Reading a nanobody interface with a plant autophagy-related protein

How can a binder cover a surface that mixes acids, bases and hydrophobic side chains? This site, on an autophagy-related protein from the flowering-plant group Pentapetalae, presents all three across helices, strands and loops. The binder is a nanobody, which approaches with its loops CDR1, CDR2 and CDR3. Every structure and outcome here is a prediction, and none comes from measurement.

Target: MGKSTAFKDTFTFEERCQESQDIIARYPDRLPVVVERYTKTDLPEMEKKKYLVPRDMSIGQFIHILSSRLHLSPGKALFIFVQNTLPQTSSLIESVYESFKDEDGFLYMCYSSEKTFGNMNGLSASC

Starting nanobody: QVQLQESGGGLVQAGGSLRLSCAASGTISDIYYMGWYRQAPGKERELVAGIYWTGSTNYADSVKGRFTISRDNAKNTVYLQMNSLKPEDTAVYYCAVERWDSDPVGESEDYWGQGTQVTVSS

Folding the sequences together gives this model.
Amino acid sequence: MGKSTAFKDTFTFEERCQESQDIIARYPDRLPVVVERYTKTDLPEMEKKKYLVPRDMSIGQFIHILSSRLHLSPGKALFIFVQNTLPQTSSLIESVYESFKDEDGFLYMCYSSEKTFGNMNGLSASC
Amino acid sequence: QVQLQESGGGLVQAGGSLRLSCAASGTISDIYYMGWYRQAPGKERELVAGIYWTGSTNYADSVKGRFTISRDNAKNTVYLQMNSLKPEDTAVYYCAVERWDSDPVGESEDYWGQGTQVTVSS
Repeated sequence: MGKSTAFKDTFTFEERCQESQDIIARYPDRLPVVVERYTKTDLPEMEKKKYLVPRDMSIGQFIHILSSRLHLSPGKALFIFVQNTLPQTSSLIESVYESFKDEDGFLYMCYSSEKTFGNMNGLSASC
Repeated sequence: QVQLQESGGGLVQAGGSLRLSCAASGTISDIYYMGWYRQAPGKERELVAGIYWTGSTNYADSVKGRFTISRDNAKNTVYLQMNSLKPEDTAVYYCAVERWDSDPVGESEDYWGQGTQVTVSS
């Protein structure tokens, strides 16, 4: 369950829809977010992929929490990508969710140590 | 921490029935899903049936119509009624629970039982 297999490959669309709907119904002040490792980063694998993130948490606040979960050194960079776009760190999770949520009701994020992975000189990136 | 107590496994002839039980205790607030998985020798662990806190259920195609999952909320217990058992249902059956912890973000936590053997003889 905490394997390197992508969340969408582990659960069917129907299962993901059911889970996101249950989360939103039970926790109206939070949003369901899946965070996955960029395949070409030197950052470690996160133990957990699913998060309930407060609607009013900023991307910057969430990055700080994820850095702590990954046990990163204070100077180590952590970038969060949503659909190959770097959201501004001042953006609220709610705003990013409404703009980029998947059809299954989850917001998918990819993390990397480099902010240029989304501009990888013509190479395809995958999360 | 969540503790899971499984019961109800055993040996049964094809066509027979068994009922599995799984009682959850400990930090059981914010459990949102309880279910059963099974693993036969040489195969990957697979979902059998699950139930969400809303009462919604899901089933593996191979067990639909034969197995029924139900829940007793007062006892934090799920049951798997297994009818019309077949030799291919032979496996170790695992109870699983998913819950949310909290602060400052919620993370999912998975808990597994030790498993109970179900053997269906032909």

Residues are numbered sequentially along each chain, without an antibody scheme. Each round mutates the parent sequence, meaning the best design so far, and is judged against it.

1. After p.Trp53Leu + p.Gly106Asn, how well does the nanobody bind? Probably less well than before. In the parent sequence, CDR2's Trp53 rests against the target's Ala25 and Arg26, while CDR3's Gly106 forms a backbone-to-backbone hydrogen bond with the target's strand residue Leu52. The variant cannot be placed reliably, so neither mutation can be singled out.

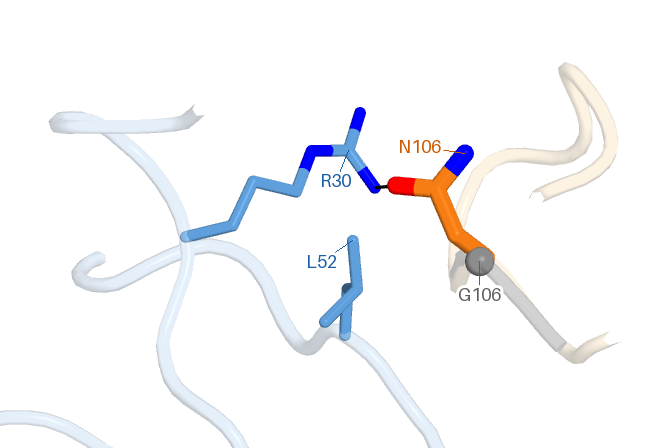
The p.Gly106Asn site near Arg30 and Leu52, with the old side chain gray, the new one orange and target residues blue. In every panel, a dashed line is a polar contact in that particular model; the text goes by what most predictions agree on, which may be fewer bonds.

2. Does p.Val105Met make a better binder than the parent sequence? No, it is predicted to be far poorer. Val105 in CDR3 nestles among the target's Tyr51, Val53, Met57, Phe62 and Ile65. Methionine gives no dependable pose, which suggests that this hydrophobic pocket is selective about size and shape.

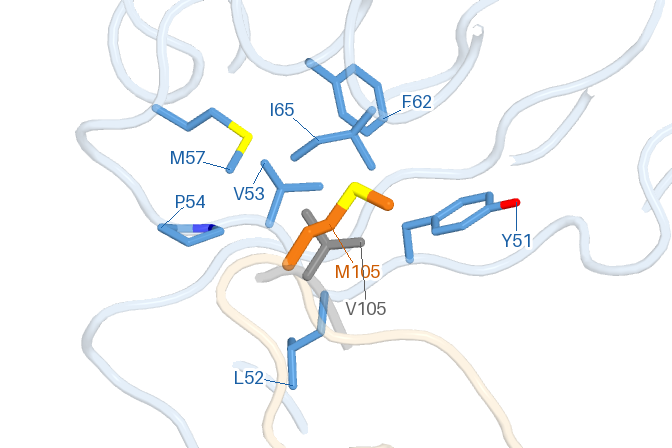
The p.Val105Met site with the target's Tyr51, Val53, Met57, Phe62 and Ile65.

3. Is p.Gly106Phe + p.Asp110Ser predicted to bind more strongly? No, it appears to bind more weakly. Phe106 keeps the backbone bond to the target's Leu52 and adds packing against that residue, Tyr27 and Arg30. Nearby, binder position 110 loses a marginal contact with the target's Lys48. The added contacts leave the decline unexplained.

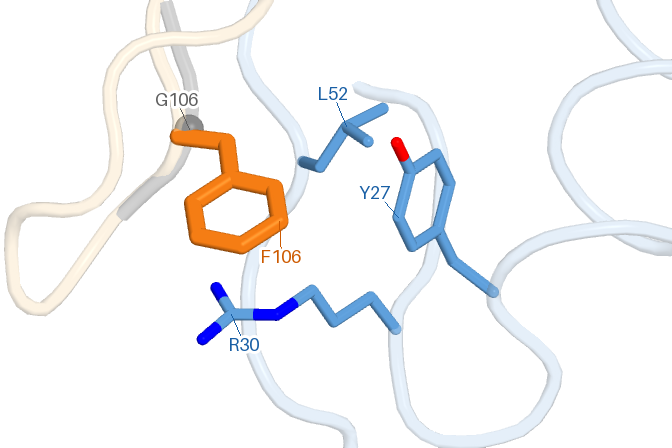
The p.Gly106Phe site beside the target's Tyr27, Arg30 and Leu52.

4. Would p.Asp30Ser bind better or worse, if ordered? Much worse, according to the prediction. Asp30 in CDR1 hydrogen-bonds to the target's Tyr27, and with serine the complex becomes uncertain. A shorter, neutral side chain may be a poor substitute for a carboxylate here.

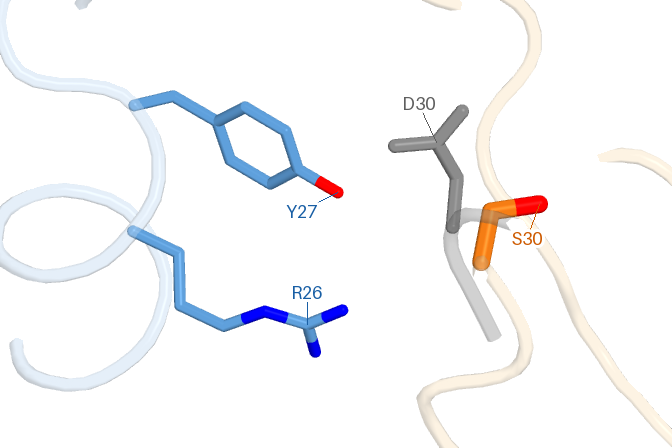
The p.Asp30Ser site near the target's Arg26 and Tyr27.

5. Should p.Pro104Thr be avoided? No, it boosts predicted binding greatly and enters the parent sequence. This CDR3 position keeps its backbone hydrogen bond to the target's Arg30 but stops packing against Ile65. Elsewhere, the binder's Asp103 gains a salt bridge to the target's Arg69, and its Thr54 and Thr57 gain backbone hydrogen bonds to the target's Asp22 and Gln18. Removing proline's rigid ring may let the nanobody settle better.

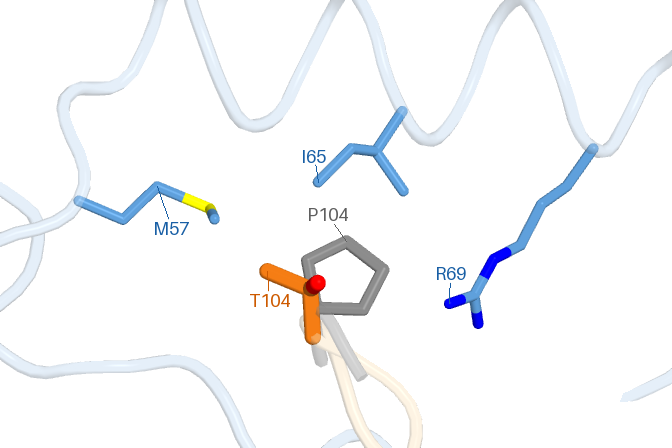
The p.Pro104Thr site with the target's Met57, Ile65 and Arg69.

6. What verdict does p.Thr54Ile + p.Glu107Val earn? Favourable; predicted binding goes up, and both mutations are carried forward. Ile54 in CDR2 gives up threonine's side-chain hydrogen bond to the target's Asp22 but retains the backbone bond and packing. Val107 in CDR3 loses the salt bridge to the target's Arg69 while still lying against it and Tyr51. Nonpolar contact may suffice at these positions, though their contributions are not separated.

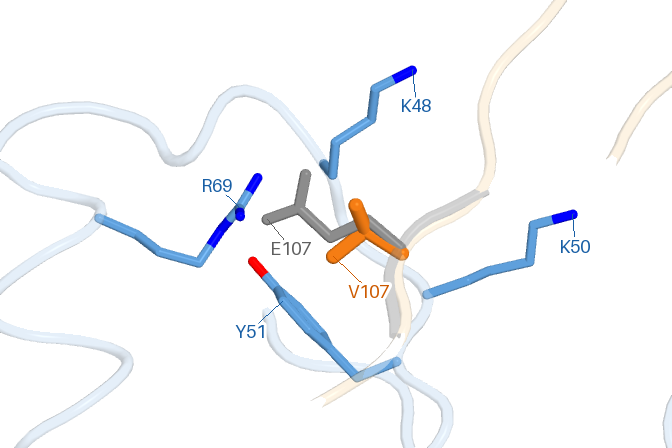
The p.Glu107Val site with the target's Lys48, Lys50, Tyr51 and Arg69.

7. After p.Gly106Lys + p.Ser108Ala, how well does the nanobody bind? Probably less well than the parent sequence. Lys106 preserves the backbone bond to the target's Leu52 but brings positive charge close to the target's Arg30. Its CDR3 neighbour Ala108 lacks serine's backbone hydrogen bond to the target's Lys48. Either the repulsion or the missing bond could be responsible.

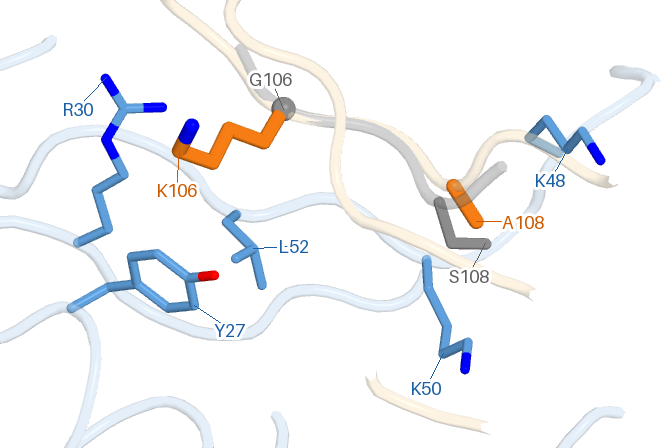
The p.Gly106Lys + p.Ser108Ala sites with the target's Tyr27, Arg30, Lys48, Lys50 and Leu52.

8. Is the p.Tyr32Arg version the better binder? No, it is modelled as far poorer. Tyr32 in CDR1 touches the target's Glu19 and hydrogen-bonds to its Lys50. Arginine forms a salt bridge with Glu19 but sits near the like-charged Lys50, and the binder's Tyr52 loses its hold on the target's Glu19 and Asp22. The new ion pair apparently cannot pay for these costs.

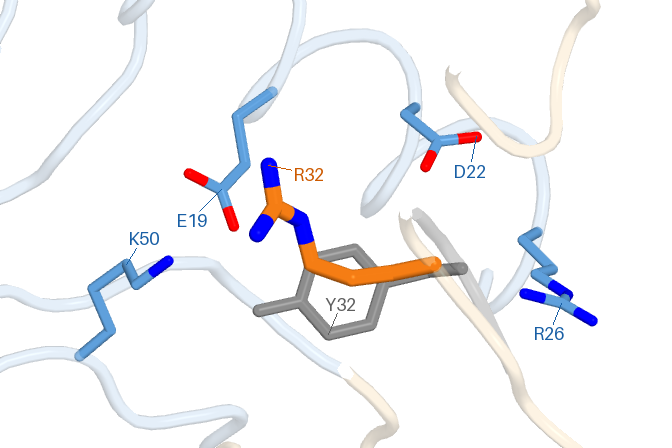
The p.Tyr32Arg site among the target's Glu19, Asp22, Arg26 and Lys50.

9. Is p.Trp53Ser + p.Ile54Thr predicted to strengthen binding? No, binding appears weaker. Ser53 hydrogen-bonds to the target's Asp22 but lacks tryptophan's packing on Arg26, while Thr54 trades its contacts with the target's Asp22 for packing on Gln18. Two smaller, polar residues plausibly cover this helix less well.

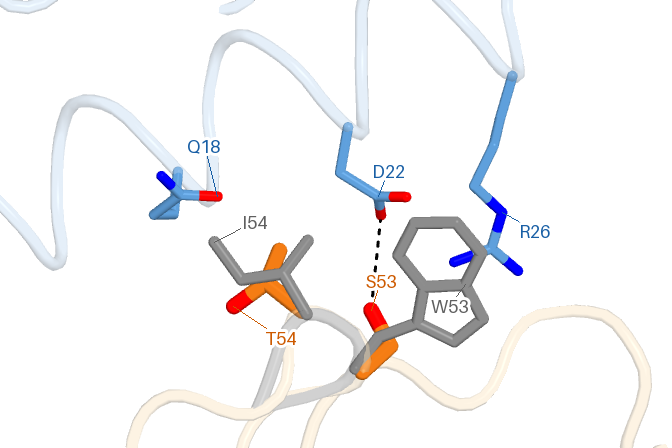
The p.Trp53Ser + p.Ile54Thr sites near the target's Gln18, Asp22 and Arg26, with the old binder laid onto the new pose.

10. Is p.Ile54Thr + p.Val105Ile a better or worse choice to order? Worse; predicted binding drops. Thr54 keeps the packing and backbone bond at the target's Asp22, and Ile105 adds the target's Val53 to its pocket contacts. The binder's Thr57, however, loses its backbone bond to the target's Gln18. A larger pocket residue may shift the fit, but the threonine could equally be the cause.

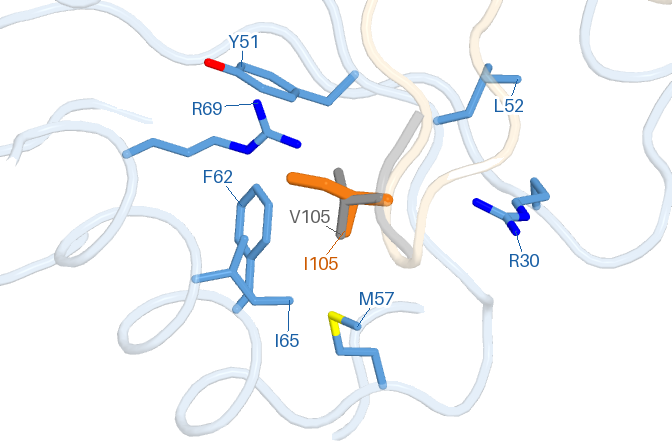
The p.Val105Ile site with the target's Tyr51, Met57, Phe62 and Ile65.

11. Should p.Ile31Phe + p.Tyr52Ile be avoided? Yes, predicted binding drops sharply. In the parent sequence, the backbone of CDR1's Ile31 bonds to the target's Arg26, and CDR2's Tyr52 lies across the target's Gln18, Glu19 and Asp22, hydrogen-bonding to Glu19. No trustworthy pose emerges for the variant. Losing tyrosine's ring and hydroxyl is one plausible cause.

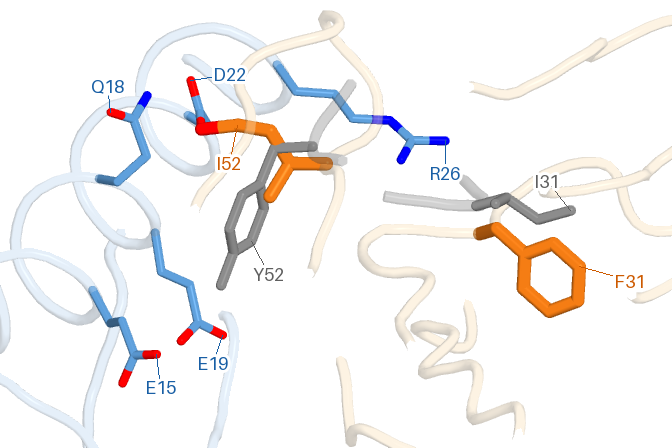
The p.Ile31Phe + p.Tyr52Ile sites with the target's Gln18, Glu19, Asp22 and Arg26.

12. What is the verdict on p.Ile31Gln + p.Tyr52Arg? Very unfavourable; computed binding falls a long way. Gln31 makes no lasting contact, and Arg52 touches only the target's Glu19, forming no salt bridge despite the acids nearby. The binder's Asp30 and Tyr32 also lose their hydrogen bonds, so the disturbance seems to spread along CDR1.

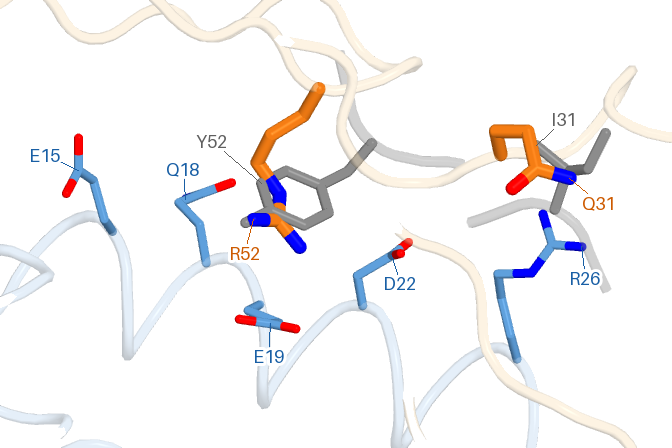
The p.Ile31Gln + p.Tyr52Arg sites with the target's Gln18, Glu19, Asp22 and Arg26.

13. After p.Tyr32Leu + p.Asp103Asn, how well does the nanobody bind? Probably better than before, and the pair joins the parent sequence. Leu32 leaves tyrosine's partners on the target, Glu19 and Lys50, to pack against Ile23, Arg26 and Tyr27. In CDR3, Asn103 turns a glancing contact with the target's Arg30 into a backbone hydrogen bond. The binder's Ser29 and Asp30 also engage the target's Arg26, through a backbone bond and a salt bridge. CDR1 may be better seated, but either mutation could drive the gain.

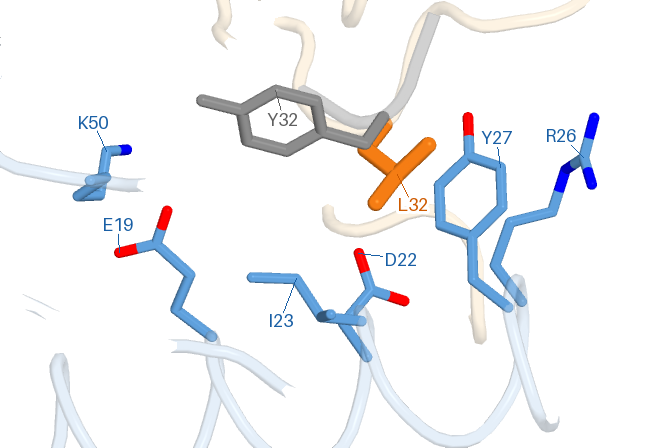
The p.Tyr32Leu site with the target's Glu19, Ile23, Arg26, Tyr27 and Lys50.

14. Does p.Glu109Arg give a better binder than the parent sequence? No, the prediction is far poorer. Glu109 in CDR3 forms a salt bridge with the target's Lys48. Arginine loses it and lies near the target's Arg69, so charge reversal likely exchanges attraction for repulsion.

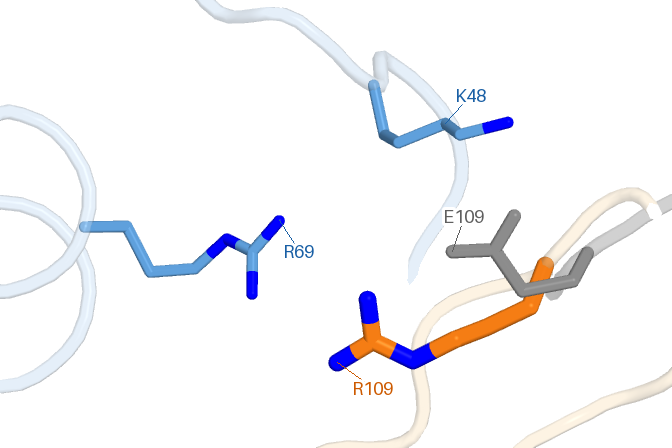
The p.Glu109Arg site with the target's Lys48 and Arg69.

15. Is p.Asn103Glu + p.Ser108Asp predicted to bind more strongly? No, it appears to bind much more weakly. Both CDR3 positions keep their backbone bonds, to the target's Arg30 and Lys48 respectively, yet neither acid gains a salt bridge. Farther away, the binder's Ser29 and Asp30 lose their bonds to the target's Arg26. The local contacts do not account for so large a fall.

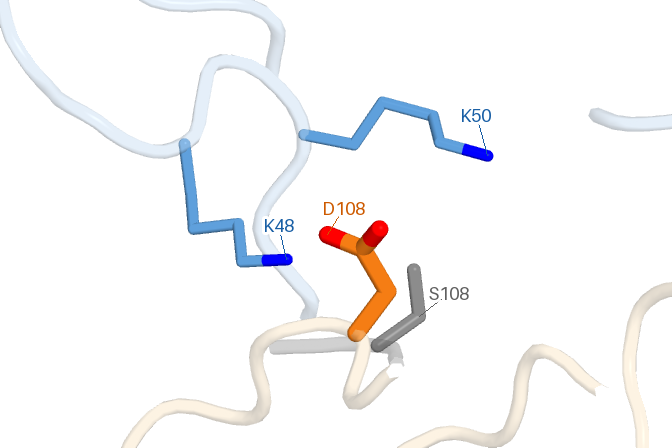
The p.Ser108Asp site near the target's Lys48 and Lys50.

16. If p.Val107Ser + p.Ser108Gly were ordered, would it bind better or worse? Worse; binding is expected to drop. Ser107 still touches the target's Lys48 and Tyr51, and Gly108 retains the backbone bond to Lys48. With these contacts unchanged, reduced nonpolar surface or a floppier loop is only a guess at the cause.

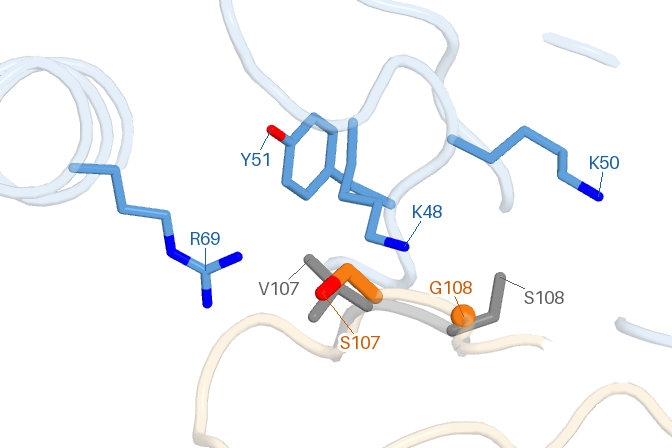
The p.Val107Ser + p.Ser108Gly sites with the target's Lys48, Lys50, Tyr51 and Arg69.

17. Should p.Asp30Arg + p.Val107Ile be avoided? Yes, modelled binding drops. Binder position 30 loses its salt bridge to the target's Arg26 and its hydrogen bond to Tyr27, and the new arginine approaches the target's own Arg30. Ile107 keeps valine's contacts and adds the target's Arg69. The charge reversal looks the likelier cause, although it is not tested alone.

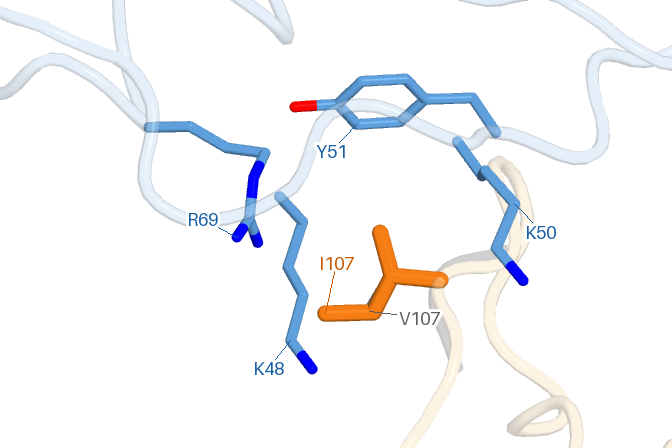
The p.Val107Ile site with the target's Lys48, Lys50, Tyr51 and Arg69.

18. What verdict does p.Ser56Asn + p.Thr57Tyr receive? Strongly unfavourable; predicted binding goes well down. In CDR2, Asn56 packs against the target's Gln18, which serine only brushes, but Tyr57 loses threonine's backbone bond to that residue. The salt bridge from the binder's Asp30 to the target's Arg26 also disappears, suggesting that added bulk shifts the wider interface.

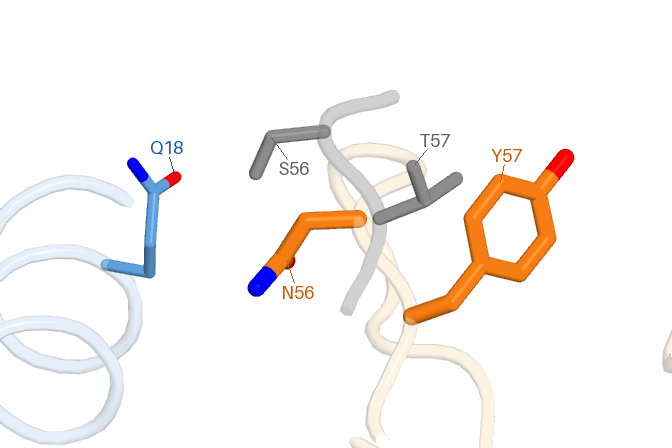
The p.Ser56Asn + p.Thr57Tyr sites beside the target's Gln18.

The best design overall comes from round 13 and carries p.Tyr32Leu + p.Thr54Ile + p.Asp103Asn + p.Pro104Thr + p.Glu107Val. It is predicted to bind far better than the starting nanobody, with a confidently modelled interface.

Final nanobody: QVQLQESGGGLVQAGGSLRLSCAASGTISDILYMGWYRQAPGKERELVAGIYWIGSTNYADSVKGRFTISRDNAKNTVYLQMNSLKPEDTAVYYCAVERWDSNTVGVSEDYWGQGTQVTVSS

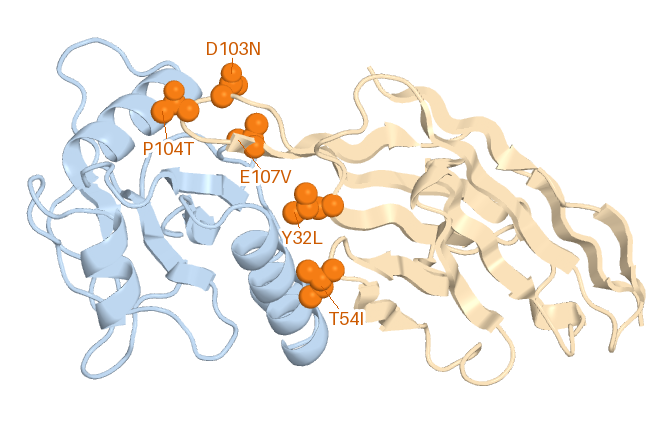
The whole final complex, with the target pale blue, the binder pale orange and side chains that differ from the start as orange spheres.

What does this target want from a binder? In CDR3, the predictions favour a compact valine at 105 in the pocket formed by the target's Tyr51, Met57, Phe62 and Ile65, and glycine at 106, whose backbone pairs with the target's Leu52. Threonine is strongly preferred to proline at 104, and an acid at 109 suits the target's Lys48. The binder's Trp100 and Glu98, never varied, supply packing and a salt bridge at the target's Lys50. Asn103, Val107 and Ser108 complete the favoured loop, on evidence from paired mutations only.

Along the target's helix, the predictions favour an acid at binder position 30, facing the target's Arg26 and Tyr27. Paired mutations also support nonpolar Leu32 and Ile54, aromatic Tyr52 and Trp53, and small residues at 56 and 57 in the binder. The changes to avoid are larger side chains at 105 or 106, removal of the acids at 30 or 109, positive charge near the target's basic residues, and added acids that find no partner.